Nanobody mutations at the interface with glutaredoxin-1

The target is glutaredoxin-1 from Enterobacteriaceae: MYTVIFGRAGCPQCARVKELAEKVSKTQDNFEWRYVDIHADGVTRAALEQAAGKPIETVPQIFVDQKHIGSFTEFDKFVRKQFGRIK

The starting nanobody, numbered sequentially rather than by an antibody scheme: QLQLVESGGGLVQAGGSMRLSCAASGSISPDLIGWHRQAPGKQRELVAAIIGGITIYDDSVKGRFTISRDNTKNTVYLQMNSLKVEDTAVYYCARGIPDSSGYHDYWGQGTQVTVSS

A model of the two together, with the target as the first chain:
Amino acid sequence: MYTVIFGRAGCPQCARVKELAEKVSKTQDNFEWRYVDIHADGVTRAALEQAAGKPIETVPQIFVDQKHIGSFTEFDKFVRKQFGRIK
Amino acid sequence: QLQLVESGGGLVQAGGSMRLSCAASGSISPDLIGWHRQAPGKQRELVAAIIGGITIYDDSVKGRFTISRDNTKNTVYLQMNSLKVEDTAVYYCARGIPDSSGYHDYWGQGTQVTVSS
């Protein structure tokens, strides 16, 4: 299972997603993740929309095994469904 | 120390095709690898990137360029079709840093692509 998080600096919700991914990775051997800073790597909104296949207005945006799942709320639900409650 | 070496550049006529290679000295499978380009007097811009099977393209190259990765060779390719004079630039391969700031900390030396009319 491979998770990609697109975010930016100064983004509280991006920090929340990273914190959750870090917690999951410490307890789940099959959870690998990477973070992409869209400004540092030059990822435009248009490019992110092409990858997601839908309009994108905010970060963070999370992909799991190449499937766009959404932002923090959707990722939190995904983690709970896949791995159970993470404290 | 990871090293990235670009190759495959040269002179090509407009409408032609060319494939660039980015060979890595070690495994790059989980990392963001991007092709960037810089024309004279312009800022370096992202052309295409690949991470975890997700491909990202700048609008100017969408439908003409294809990025791919061969993990058995630790190599990322940029297939460039329907080349235009505007594609003339030095092309750089870079790795993104996933764990701290997202900045690229490894850049190749670049390969010149020149598209003649």

All structures and changes in binding described here are computed predictions, not measurements.

1. L32Y is predicted to bind about as well as the starting design, which remains the incumbent. L32 sits in CDR1 and rests against target D41, whereas the tyrosine only grazes that residue. Nearby, binder D31 picks up target Y2, binder I51 trades target Y2 and R34 for V36, and binder P30 loses its backbone hydrogen bond to Y2. The gains and losses may simply cancel.

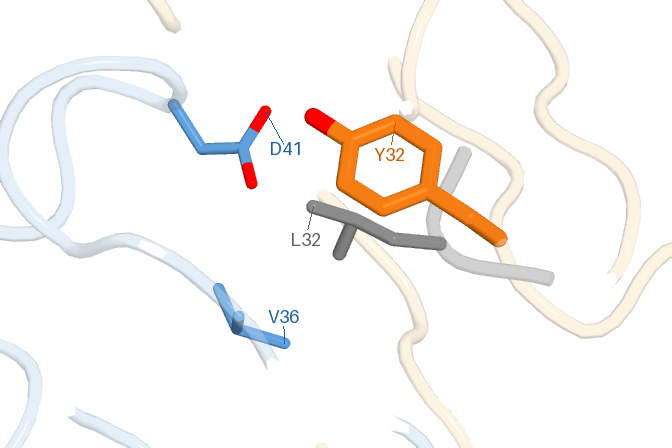
L32Y beside target V36 and D41, with the old side chain in gray, the new one in orange and target residues in blue. These views use one predicted model apiece and draw its polar contacts as dashes; the discussion ignores those that don't recur across predictions.

2. T55H seems, in the prediction, to hurt binding and is dropped. This CDR2 threonine makes only glancing contact with target A51, and the histidine variant has no reliable placement on the target. The ring may fit poorly, or the local backbone may prefer a beta-branched residue, but the contacts do not settle it.

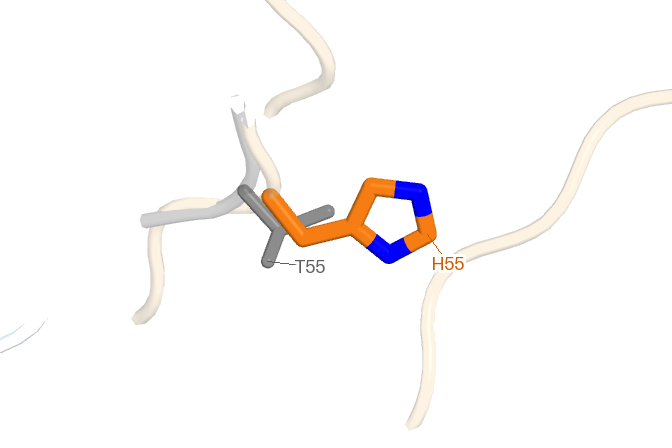
T55H, with no target residue close enough to be drawn.

3. G53D gives weaker computed binding than the incumbent. The CDR2 glycine just brushes target Q66, while the aspartate lies against it and forms a hydrogen bond. However, the binder shifts: framework D59 loses its hydrogen bond to target Q50, and P98 in CDR3 leaves target R34. The new local bond apparently does not pay for what is lost elsewhere.

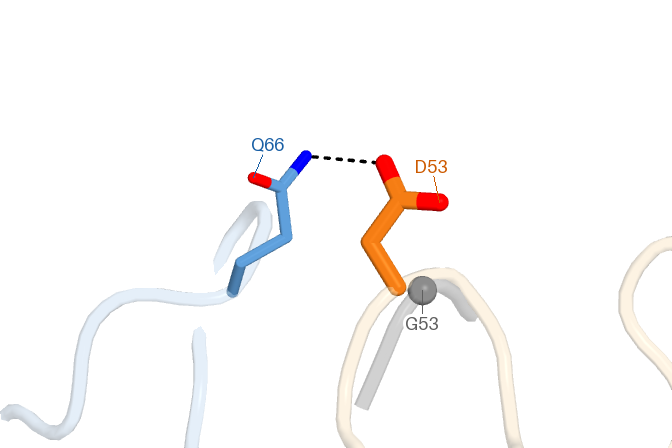
G53D next to target Q66.

4. I51R+I56M, if tested, is expected to come out far behind the incumbent. Both isoleucines belong to CDR2, with I51 against target Y2, V4 and R34, and I56 against target F6 and V43. The variant cannot be placed with confidence. Putting arginine on a largely hydrophobic patch beside another arginine is a plausible cause, although its effect cannot be separated from that of the more flexible methionine.

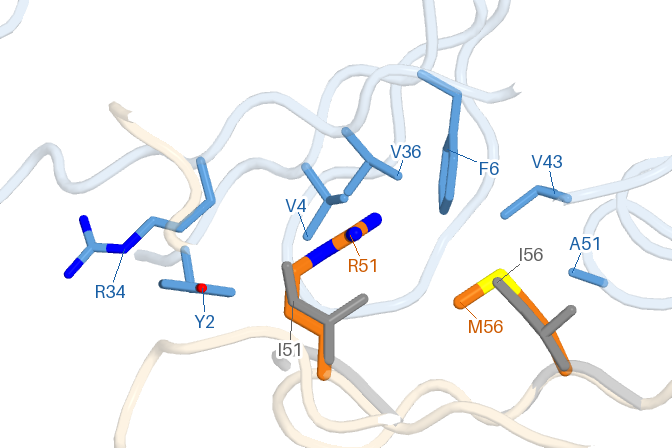
I51R+I56M laid onto the incumbent's pose, among target Y2, V4, F6, R34 and V43.

5. L32I+G52D has a strongly detrimental predicted effect on affinity. In the incumbent, L32 of CDR1 contacts target D41, and G52 of CDR2 skims target Y2 and Q66. No dependable bound arrangement emerges for the pair. Aspartate adds bulk and charge where there was no side chain, and isoleucine moves a branch closer to the backbone, so either could contribute.

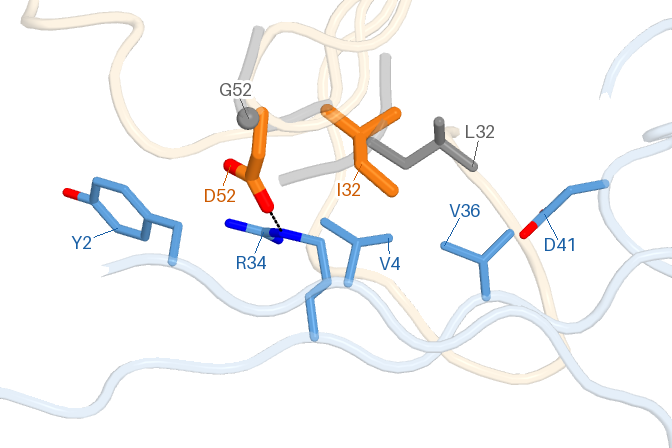
L32I+G52D with target Y2, V4, R34, V36 and D41.

6. D31Y+G53I is predicted to bind far more loosely than the incumbent. Tyrosine removes the CDR1 charge that forms a salt bridge with target R34, while isoleucine replaces the flexible CDR2 glycine near target Q66. The modelled complex is too uncertain to show new contacts. Losing the salt bridge is a reasonable suspect, but this variant does not isolate it.

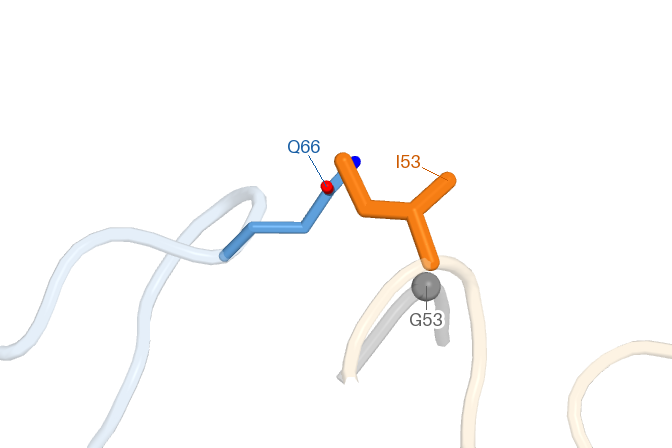
G53I near target Q66, with the variant laid onto the incumbent's pose.

7. D31G appears to hurt modelled binding severely. Glycine cannot keep the salt bridge to target R34, and the variant finds no convincing position on the target. Since this mutation comes alone, it points to D31 as important, probably for its charge, though glycine may also loosen CDR1. Losing the same aspartate could account for the previous result.

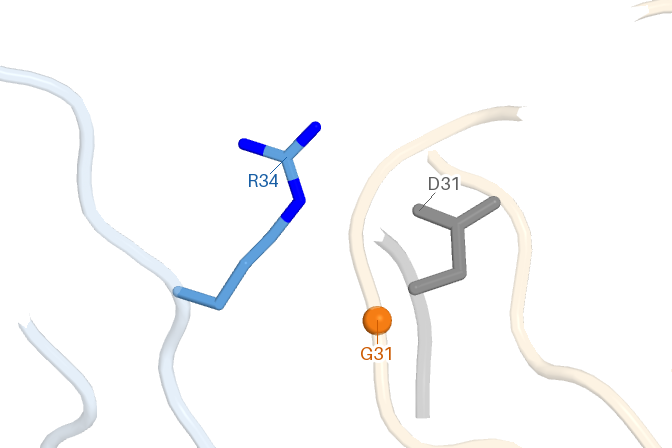
D31G laid onto the incumbent's pose, opposite target R34.

8. G52M yields much weaker computed binding. The CDR2 glycine lies close to target Y2 and Q66 while hardly engaging either, and with methionine the binding geometry becomes uncertain. A residue can matter despite making little contact: glycine may be what allows this loop to approach the target so closely.

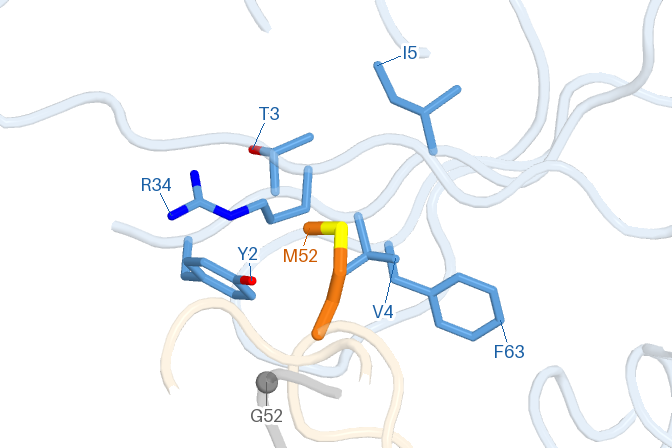
G52M laid onto the incumbent's pose, with target Y2, T3, V4, I5, R34 and F63.

9. G52L should, by prediction, finish far behind the incumbent. Leucine replaces the same glycine near target Y2 and Q66, and again no trustworthy complex results. Flexible and branched hydrophobic side chains both fare badly here, as does the pair containing G52D. That suggests a lack of room, or a backbone turn that needs glycine.

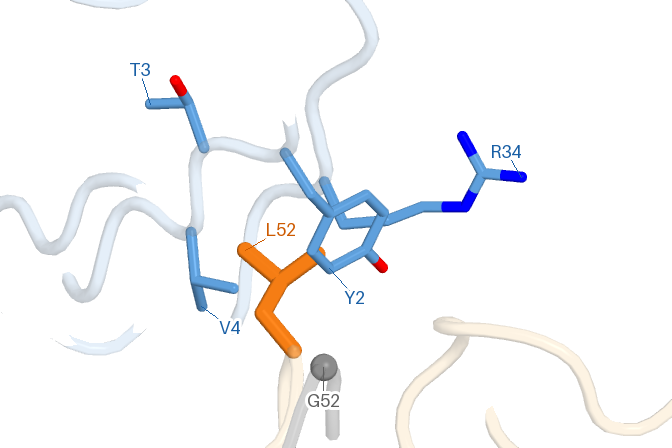
G52L laid onto the incumbent's pose, with target Y2, T3, V4 and R34.

10. Y103V+H104A is expected to be highly detrimental to affinity. In the incumbent's CDR3, H104 leans on target D41 and hydrogen bonds to it, while Y103 lightly touches target A40 and D41. The variant, whose placement is unreliable, replaces both rings with small nonpolar groups. It probably gives up surface coverage and polar contact together, and neither mutation can be blamed alone.

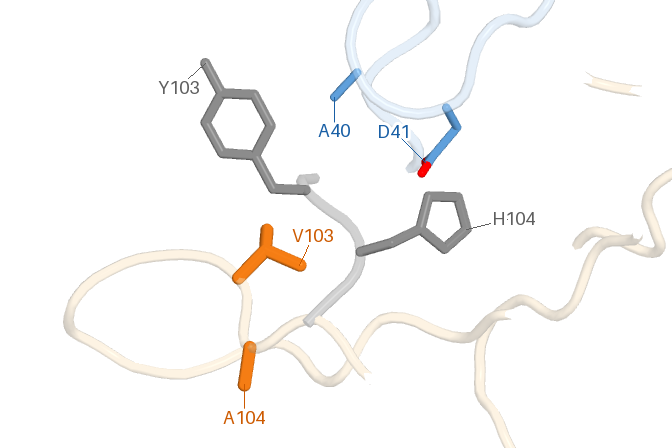
Y103V+H104A laid onto the incumbent's pose, near target A40 and D41.

11. I56L is predicted to bind more tightly than the starting design and becomes the incumbent. The CDR2 leucine keeps the contacts with target F6 and V43 and also reaches A47 in a target helix, although binder I51 loses touch with target Y2. Leucine and isoleucine are the same size, so the benefit probably comes from shape, with the branch farther from the backbone suiting this hydrophobic patch.

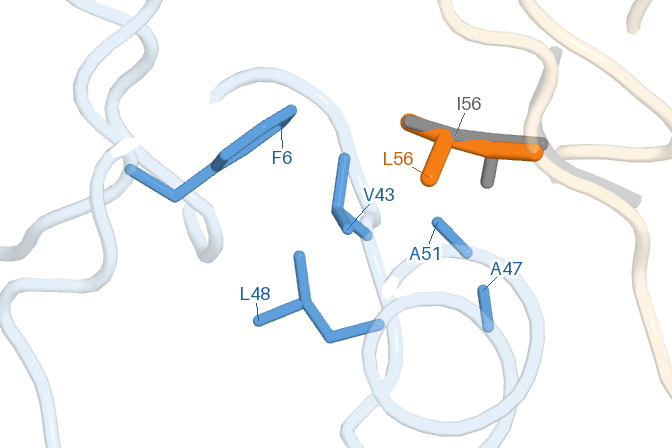
I56L among target F6, V43, A47, L48 and A51.

12. D105I seems to help modelled binding and is carried forward with I56L. The CDR3 aspartate has no consistent contact with the target, whereas isoleucine settles against target A40 and D41. Binder Y103 now also lies along target Y35, V36 and D37, while binder H104 loses its hydrogen bond to D41. Removing a negative charge near an acidic stretch and adding nonpolar contact plausibly outweigh that loss.

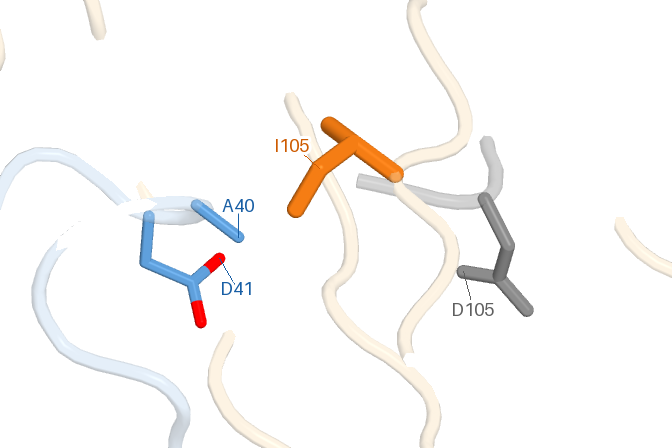
D105I beside target A40 and D41, with the old binder laid onto the new pose.

13. G96S+P98D gives tighter computed binding, and both CDR3 mutations join the incumbent. Where glycine only brushes target D41, serine makes a hydrogen bond to it. D98 keeps the contact that proline has with target Y35 at this stage and adds a salt bridge to target K18. Elsewhere in the binder, framework H36 meets target D41, I51 regains target Y2, and Y103 hydrogen bonds to the backbone of target D37. Each new side chain finds a complementary partner, so the credit stays with the pair.

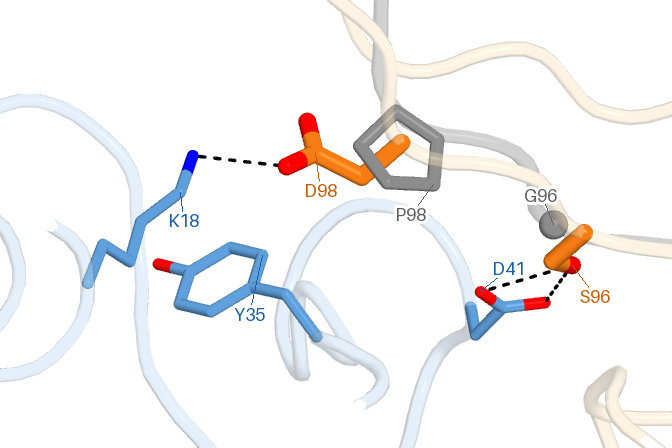
G96S+P98D with target K18, Y35 and D41.

14. I105L, if tested, is expected to come out level with the incumbent, so isoleucine stays. Leucine covers target A40 and D41 just as isoleucine does, although binder L32 loses contact with D41. This CDR3 position appears less sensitive to branching than position 56, where the same exchange makes a difference.

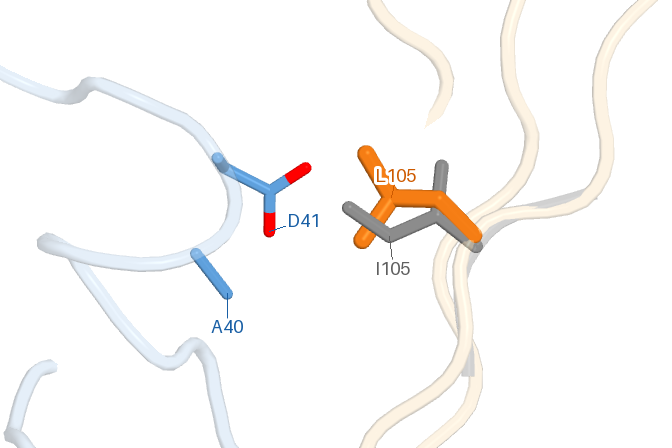
I105L against target A40 and D41.

15. G53R has no appreciable predicted effect on affinity and is not kept. Arginine makes fuller contact with target Q66 than the CDR2 glycine does, with no other contacts changing. Position 53 can evidently hold a large side chain, at least in this background, so bulk alone is an unlikely explanation for the G53D result.

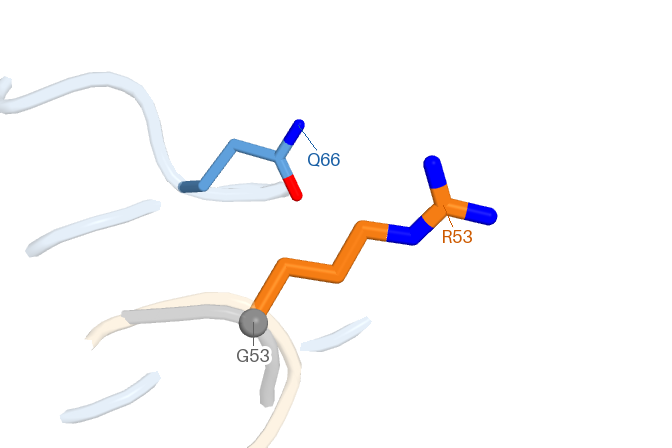
G53R alongside target Q66.

16. Y57D is predicted to be on par with the incumbent, which keeps its tyrosine. Either residue at this CDR2 position only grazes target A47 and Q50. Exchanging an aromatic ring for a short acid is a big chemical change, but the side chain presumably sits too far toward the rim to matter.

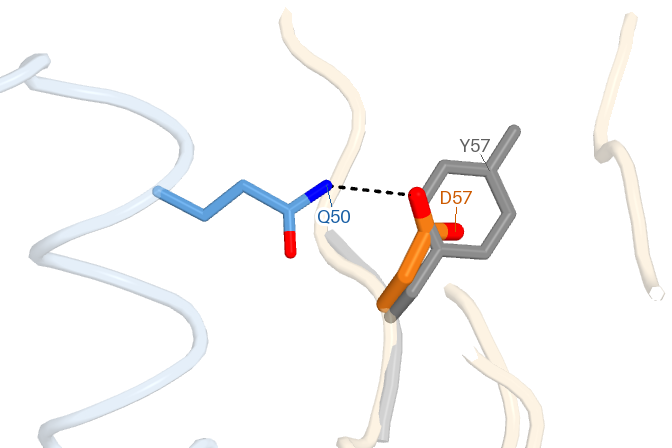
Y57D near target Q50.

17. I51W appears to hurt predicted binding and is set aside. The CDR2 isoleucine contacts target Y2, V4 and R34, while tryptophan reaches instead toward target F6, V36, D41 and V43. Binder D31 loses its salt bridge to R34, binder L32 moves from D41 to R34, and binder L56 loses V43. The large ring seems to make its contacts at the expense of its neighbors.

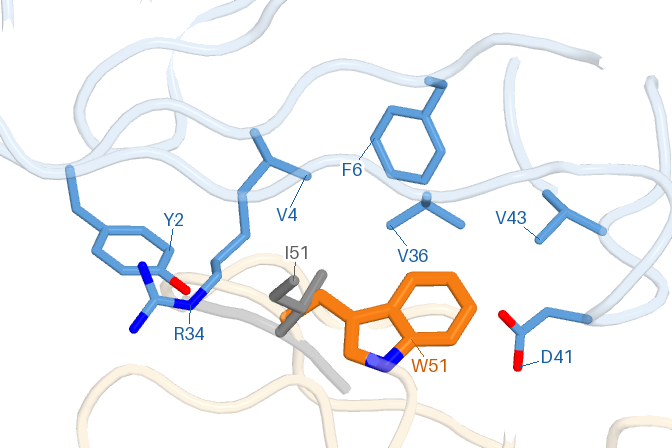
I51W among target Y2, V4, F6, R34, V36, D41 and V43.

The best design overall carries I56L+G96S+P98D+D105I. It is predicted to bind far better than the start, and its interface is modelled with confidence.

Its sequence: QLQLVESGGGLVQAGGSMRLSCAASGSISPDLIGWHRQAPGKQRELVAAIIGGITLYDDSVKGRFTISRDNTKNTVYLQMNSLKVEDTAVYYCARSIDDSSGYHIYWGQGTQVTVSS

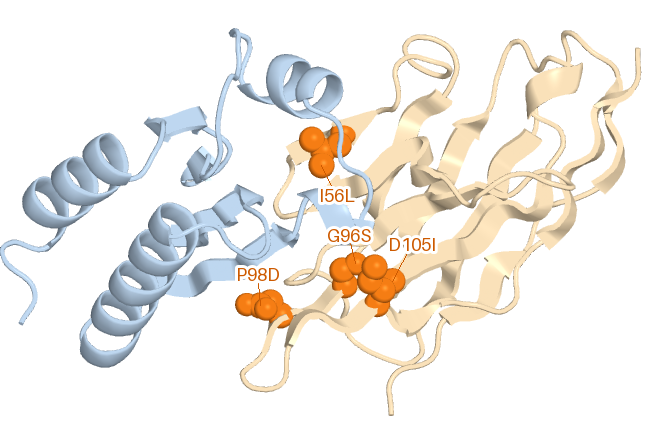
The whole final complex, with the target in pale blue, the binder in pale orange and the side chains that differ from the start as orange spheres.

For this target, the predictions favor medium-sized aliphatic side chains over the hydrophobic strands and their surroundings. Binder I51 covers target Y2, V4 and R34, binder I54 covers target V4, F63 and Q66, and binder L56 covers target F6, V43 and A47. Acidic residues are favored opposite the target's positive charges, with binder D31 paired to R34 and binder D98 to K18. Backbone hydrogen bonds from binder P30 and framework contacts from L46, D59 and K62 also line the interface, though no variant probes them.

Around target D41, the predictions favor uncharged hydrogen bond donors and nonpolar cover: on the binder, serine at 96, tyrosine at 103, and isoleucine or leucine rather than aspartate at 105. They favor keeping G52 and D31, and avoiding tryptophan at 51, aspartate at 53, histidine at 55, the I51R+I56M pair, and shrinking 103 and 104 together. Added contact looks most useful when it leaves the salt bridge to target R34 and the overall seating of the binder intact.